A binder for this site on the acyl carrier protein from Xanthomonadales has to cover greasy side chains that sit among charged ones. Isoleucines alternate with aspartates along one helical stretch, while a proline and a phenylalanine lie near an arginine and a lysine. The chemical problem is to shield the nonpolar surface from water without stranding the charges around it.

Target sequence: MSAIPAETFTFDDVLGRLRSVLHETFEIDPARVTPEANLFTDLELDSIDAIDLAIQVQDMTGTRIKPEDFKSVRTVGDVVATVQNLLTR

Starting binder, a 66-residue minibinder: SPEREKIKAKAEKMDIEKLEKHIDLASEIAAAFAADEEGDGGGDDLAIYKEVAEILKETLEEKRNQ

A model of the two together, with the target as the first chain:
Amino acid sequence: MSAIPAETFTFDDVLGRLRSVLHETFEIDPARVTPEANLFTDLELDSIDAIDLAIQVQDMTGTRIKPEDFKSVRTVGDVVATVQNLLTR
Amino acid sequence: SPEREKIKAKAEKMDIEKLEKHIDLASEIAAAFAADEEGDGGGDDLAIYKEVAEILKETLEEKRNQ
């Protein structure tokens, strides 16, 4: 099994991947996707979008999202941190 | 309600496999909110994800009957 370099899991790398998902799936302008942006109030995702995003995170990381992680996520930065954690498990 | 119709419209665009995945996760999330044991506390989130799961299940059933 090949090791993934730590640099491929940086906050900026994961944020870039997340920006692509948000643009391609939810048509969100990448310029609006900042770490501080709230998924619901700033990016206007609804509850079914949140489920869809969680499923895409599962696909990205190969790991099932725990309900506790889902319940605590509010911002783009929270999603990035969750993804980073799942990738380095 | 306008919120329900928006969610339904998104669900209708999903195929059966995608609907099943979304139902599985939405149901698990709703159950996790219910397990927090806050009486009617956290009720907004519980109600929201229960409704999402119900809409998804209705949509899946409609597609299976077509």

All structures here are models, and every ranking is a computed prediction of binding, with nothing measured.

In the starting model, the binder's second helix runs across target Ile51, Ile55, Pro67 and Phe70, while its first and third helices meet target Ile48. Salt bridges link the binder to target Asp46, Asp49, Arg64 and Lys71. Each variant carries two substitutions and is compared with the parent, meaning the best design so far.

## Variant 1: K10L and E28Q

K10L with E28Q ranks worse than the starting design. Binder Lys10, in the first helix, forms salt bridges with target Asp46 and Asp49 and rests against target Ile48. Leucine keeps only the nonpolar contact. In the second helix, Gln28 gives up the glutamate's salt bridge to target Arg64. Binder Lys6 picks up Asp49, but removing charge pairs on both sides of the site probably costs more than that recovers.

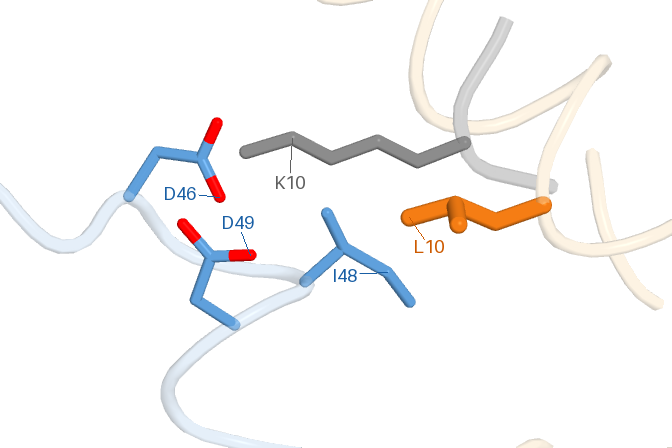
K10L beside target Asp46, Ile48 and Asp49, with the old side chain in gray, the new one in orange and target residues in blue. Dashes in these pictures mark polar contacts in a single prediction; the text follows the consensus of the predictions, so the two can differ.

## Variant 2: K18R and A26F

The variant carrying K18R and A26F ranks far worse. Both second-helix residues gain contacts: Arg18 pairs with target Asp52, and Phe26 reaches target Ser47 and Ile48 as well as the Ile51 that alanine touched. Yet binder Ile29 loses target Pro67. A large ring may be wedging apart closely fitted surfaces, though its effect cannot be separated from the arginine's.

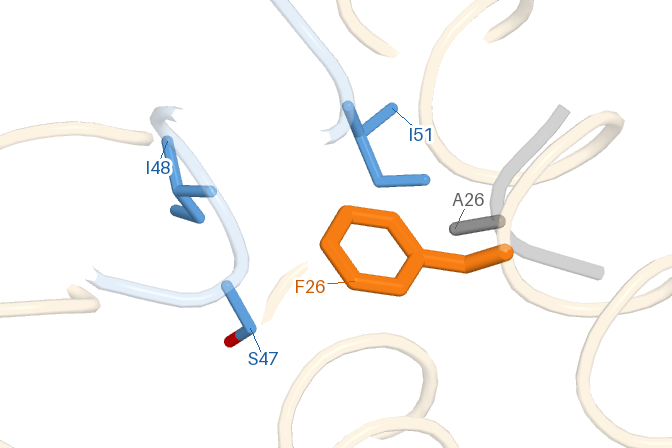
A26F with target Ser47, Ile48 and Ile51.

## Variant 3: K6N and Y49Q

Combining K6N with Y49Q ranks worse. Binder Tyr49, in the third helix, spreads its ring across target Ser47, Ile51 and Phe70, whereas the slimmer, more polar glutamine reaches only Phe70. Asn6 adds a hydrogen bond to target Asp46, which apparently does not make up for the lost nonpolar cover.

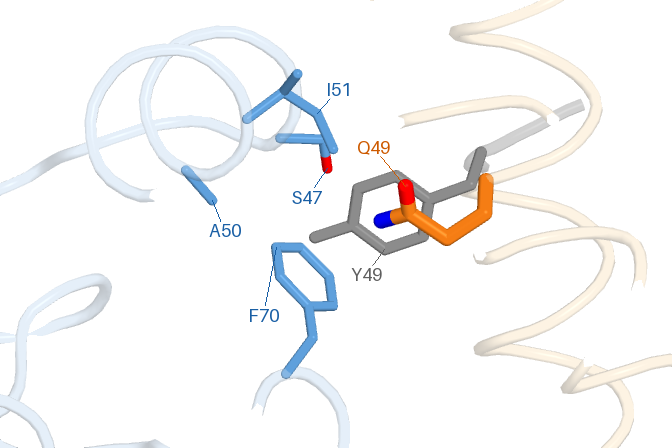
Y49Q among target Ser47, Ala50, Ile51 and Phe70.

## Variant 4: M14F and F33Y

M14F together with F33Y ranks better. Phe14, in the loop after the binder's first helix, lies against target Ile48 as methionine did, and Tyr33 keeps the phenylalanine's contact with target Lys71. Binder Lys10 now also presses against target Asp49, and binder Val52 against target Ser47. A rigid ring may seat more snugly on Ile48 than a flexible methionine, but either substitution could be responsible. Both carry forward into the new parent.

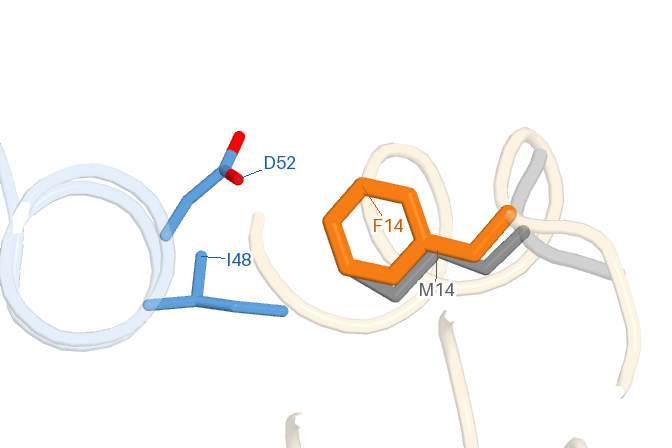
M14F next to target Ile48 and Asp52.

## Variant 5: K18E and A32S

With K18E and A32S, the design ranks better than its parent. Ser32, late in the second helix, retains alanine's contact with target Pro67 and hydrogen-bonds to target Lys71. Glu18 abandons the salt bridge that lysine makes to target Asp52 in the parent, and binder Phe14 now touches that aspartate. A small hydroxyl plausibly suits the edge beside Lys71, and the lost bridge appears expendable. This variant becomes the parent.

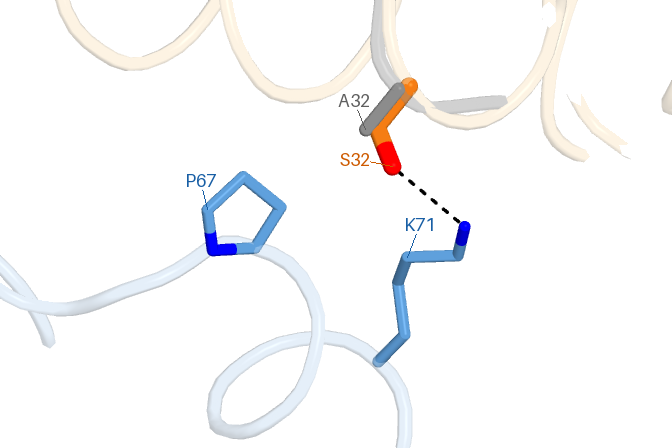
A32S with target Pro67 and Lys71.

## Variant 6: K10E and I48L

The pairing of K10E and I48L ranks worse. Glu10 still touches target Ile48, but it puts a negative charge beside target Asp46 and Asp49, where lysine supplied a positive one. Repulsion is the likely cause, even with binder Lys6 now bridging to Asp46. Binder Leu48, in the third helix, makes firmer contact with target Ser47 than isoleucine did.

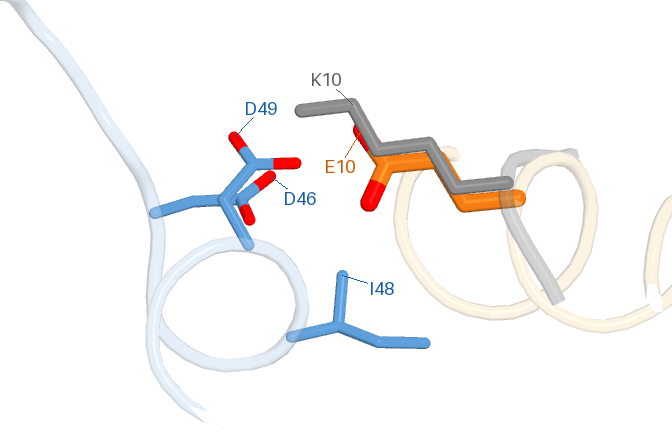
K10E facing target Asp46, Ile48 and Asp49.

## Variant 7: G41E and L46A

G41E and L46A leave the ranking about the same. Binder position 41 lies in a loop and position 46 in the third helix, and neither holds a lasting contact with the target before or after, which probably explains the indifference. The parent stays.

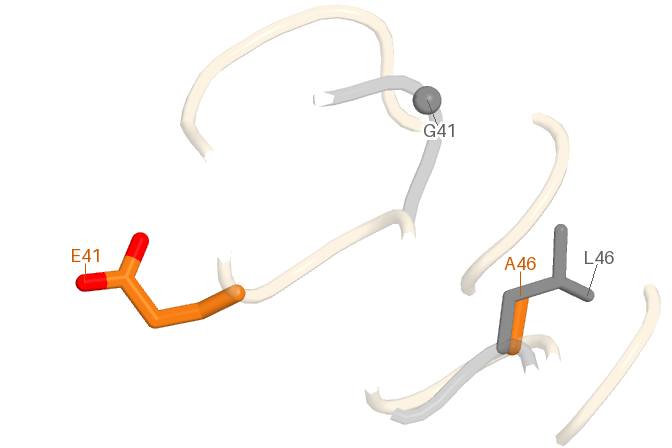
G41E and L46A, with the old binder laid onto the new pose and no target residue near enough to draw.

## Variant 8: D15T and I48T

Little changes in rank with D15T and I48T. Binder loop position 15 stays clear of the target, and threonine at binder position 48 only grazes target Ser47, just as isoleucine did. Such a marginal contact does not seem to need a large hydrophobic side chain.

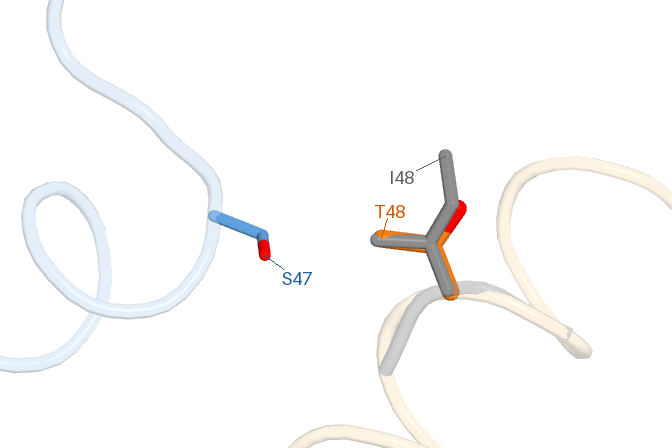
Binder substitution I48T near target Ser47.

## Variant 9: K21R and D40E

K21R plus D40E ranks level with the parent. In the second helix, Arg21 turns the lysine's glancing contacts into packing against target Ile55 and a salt bridge with target Asp59, while loop residue Glu40 stays off the target. A charge pair at the rim may gain little because water already solvates both partners well.

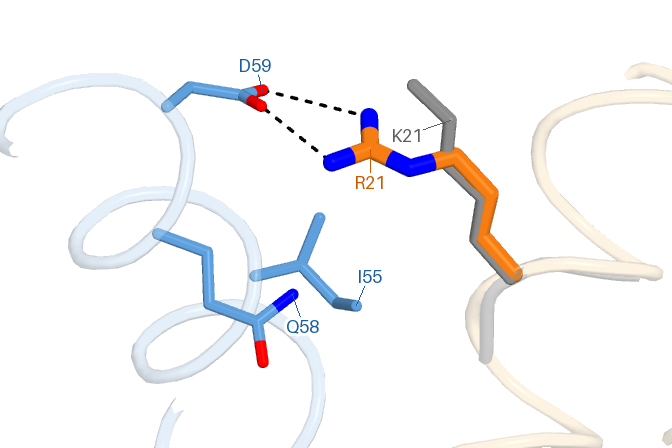
K21R alongside target Ile55, Gln58 and Asp59.

## Variant 10: K21R and D36E

Pairing K21R with D36E also ranks about the same. Arg21 again engages target Ile55 and Asp59. In the binder loop, Glu36 preserves the aspartate's salt bridge to target Lys71, suggesting that this flexible partner accepts an acid of either length.

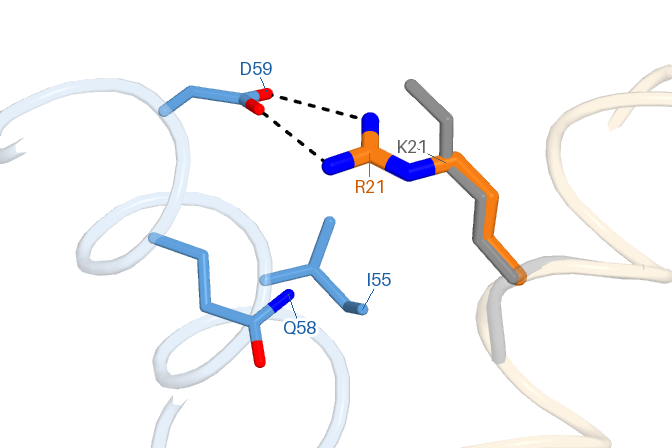
K21R with target Ile55, Gln58 and Asp59.

## Variant 11: D15T and G41E

Together, D15T and G41E make no real difference to the ranking. Neither binder loop position has a stable target contact in its old or new form, consistent with their earlier appearances.

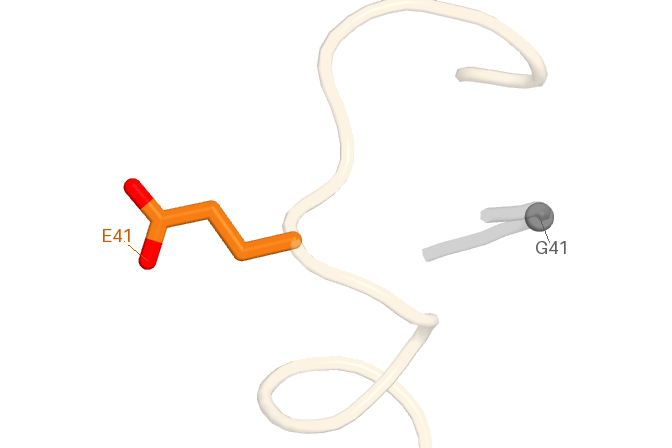
G41E, with the old binder superimposed on the new pose and no target residue close enough to show.

## Variant 12: K10Y and S32W

The K10Y and S32W variant ranks far worse. Tyr10 touches target Ile48 and hydrogen-bonds to target Asp52, but forfeits both of lysine's salt bridges. Trp32 leans on target Pro67 and Lys71 without serine's hydrogen bond. Binder Phe14 and Ala26 also lose their target contacts, so the added bulk may be disturbing the fit well beyond the substituted positions.

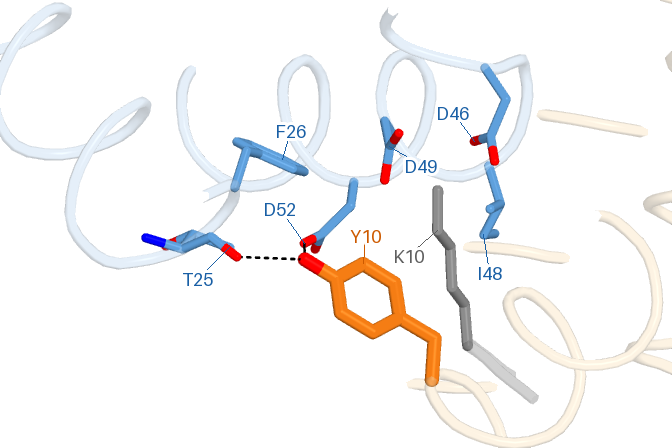
K10Y with target residues including Asp46, Ile48, Asp49 and Asp52.

## Variant 13: L25M and Y33E

L25M combined with Y33E ranks far worse. Met25, midway along the second helix, keeps leucine's contacts with target Ile51 and Ile55 and adds Ala54 and Gln58. Glu33 might seem a natural partner for target Lys71, yet it scarcely reaches it. The tyrosine ring probably offers a surface for the lysine's long hydrocarbon stem that glutamate cannot replace.

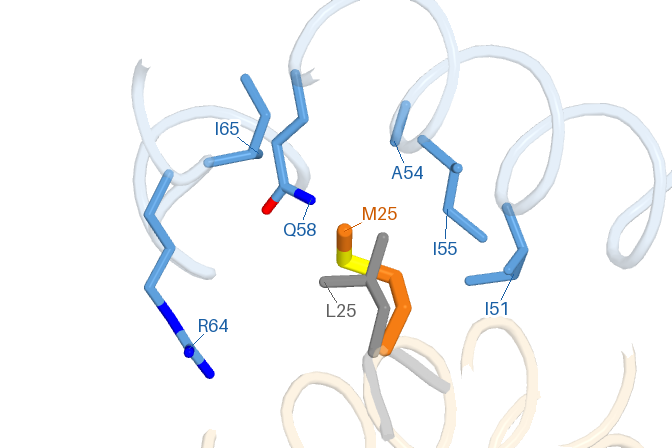
L25M amid target residues including Ile51, Ala54, Ile55 and Gln58.

## Variant 14: A26L and Y33E

A26L with Y33E likewise ranks far worse. Glu33 again makes only a faint contact with target Lys71. Leu26 touches target Ile51 as alanine did, but binder Leu25 loses that residue and binder Ile7 loses target Ile48, hinting at crowding. Two steep drops now share Y33E and two involve enlarging position 26, although neither change appears alone.

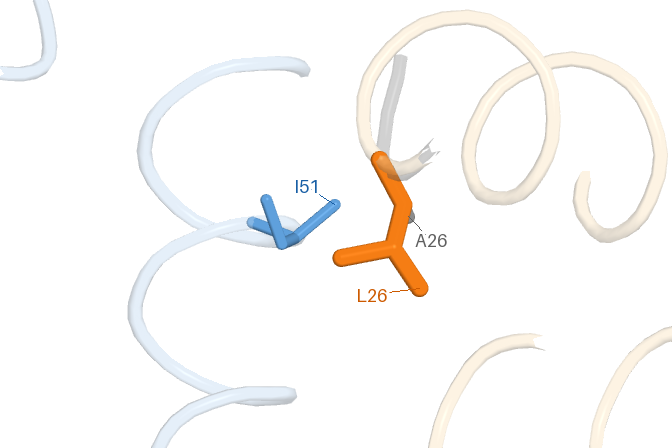
A26L against target Ile51.

## Variant 15: I29V and D44R

The ranking holds roughly steady with I29V and D44R. Valine, one carbon smaller than isoleucine, keeps the second helix's contact with target Phe70 at position 29 but lets go of target Pro67. Binder Ser32 gains packing on target Lys71, which may help offset this. Arg44, in the third helix, stays away from the target like the aspartate before it.

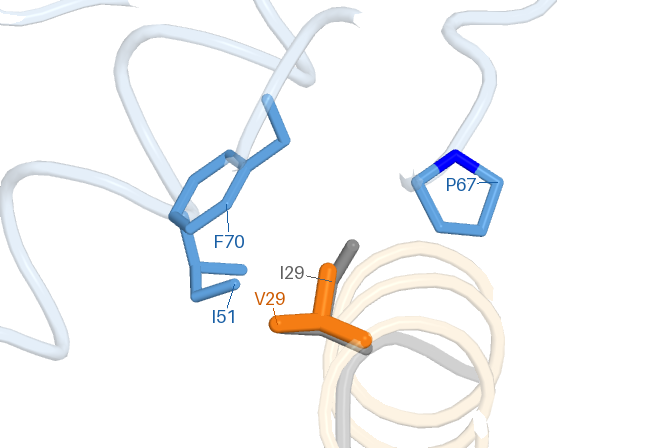
I29V near target Ile51, Pro67 and Phe70.

## Variant 16: D24A and I29V

D24A and I29V rank on a par with the parent. Ala24 removes a second-helix salt bridge to target Arg64, and Val29 again retains only target Phe70. Binder Glu28 still pairs with Arg64, so a second acid may be redundant.

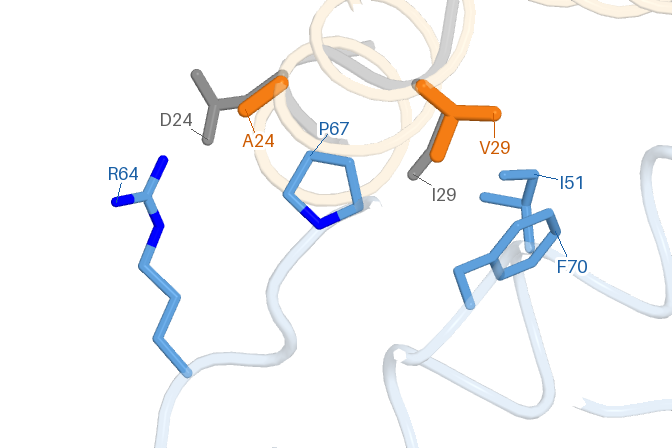
I29V and D24A with target Ile51, Arg64, Pro67 and Phe70.

## Variant 17: K21R and D24V

For K21R with D24V, the rank is essentially unchanged. Arg21 makes its familiar contacts with target Ile55 and Asp59, while Val24 merely brushes target Arg64. Two different replacements now suggest that the bridge from binder Asp24 is dispensable.

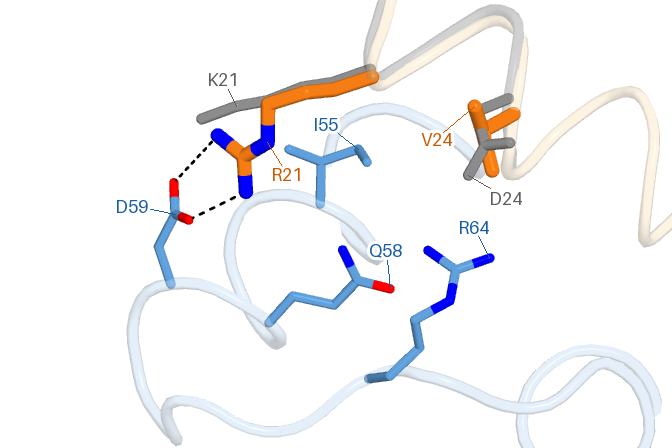
K21R and D24V with target Ile55, Gln58, Asp59 and Arg64.

## Variant 18: K10G and V52K

Introducing K10G and V52K gives a design that ranks far worse. Glycine loses all of Lys10's target contacts and may destabilize the first helix. In the third helix, binder Lys52 trades valine's packing on target Ser47 and Ile48 for target Ile51 and a salt bridge to target Asp52. Binder Phe14 and His22 shed contacts too, suggesting that the new charge pair is poor compensation for a disrupted nonpolar patch.

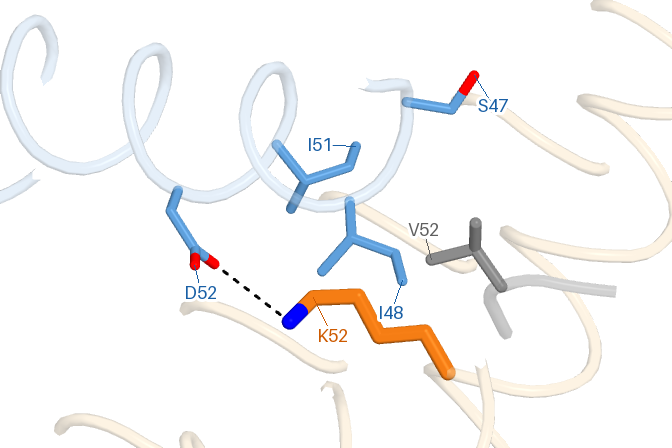
Binder substitution V52K with target Ser47, Ile48, Ile51 and Asp52.

## Variant 19: K10R and A11M

K10R alongside A11M ranks far worse. Arg10 keeps the salt bridges to target Asp46 and Asp49 but loses lysine's packing on target Ile48 and Asp49. Met11 now lies against Ile48, which alanine hardly touched, and binder Phe14 loses its contacts. Methionine may be displacing the ring, or arginine may fit poorly. Either way, keeping the charge pairs is not enough here.

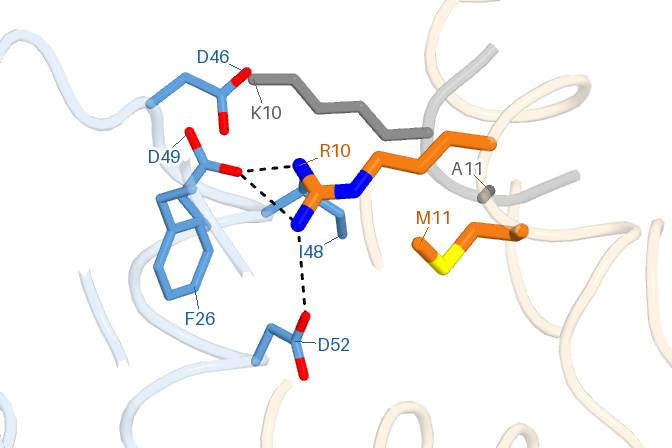
K10R and A11M with target Phe26, Asp46, Ile48, Asp49 and Asp52.

## What the predictions favor

The best design overall is variant 5, which carries M14F, K18E, A32S and F33Y. It ranks better than the start, and its interface is predicted with confidence.

Final binder: SPEREKIKAKAEKFDIEELEKHIDLASEIAASYAADEEGDGGGDDLAIYKEVAEILKETLEEKRNQ

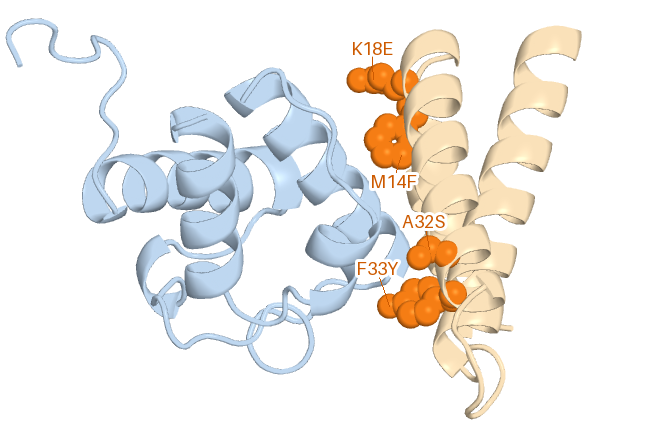
The final complex, with the target in pale blue, the binder in pale orange and side chains that differ from the start as orange spheres.

Because substitutions come in pairs, preferences at single positions are inferences. The models favor close nonpolar cover for target Ile48, supplied by binder Ile7, Phe14, Val52 and Leu56. Around target Ile51, binder His22, Leu25, a small Ala26 and an aromatic Tyr49 complete the core, with His22 also hydrogen-bonding to target Asp52. Isoleucine or valine at binder position 29 suits target Phe70.

At the acidic end, the predictions favor lysine at binder position 10, which pairs with target Asp46 and Asp49 while its stem covers Ile48. Every variant replacing it ranks worse. At the basic end, they favor a small serine at binder position 32, a ring at 33 and an acid at 36 around target Lys71, with binder Glu28 facing target Arg64.

The changes to avoid are added bulk at binder positions 11, 26 and 32, an acid at 10 or 33, and polar or charged replacements for binder Tyr49 and Val52. Strengthening the rim contact at position 21 or altering residues away from the interface brings no predicted gain. In these models, the target rewards a snug nonpolar fit, bordered by charges that leave that fit intact.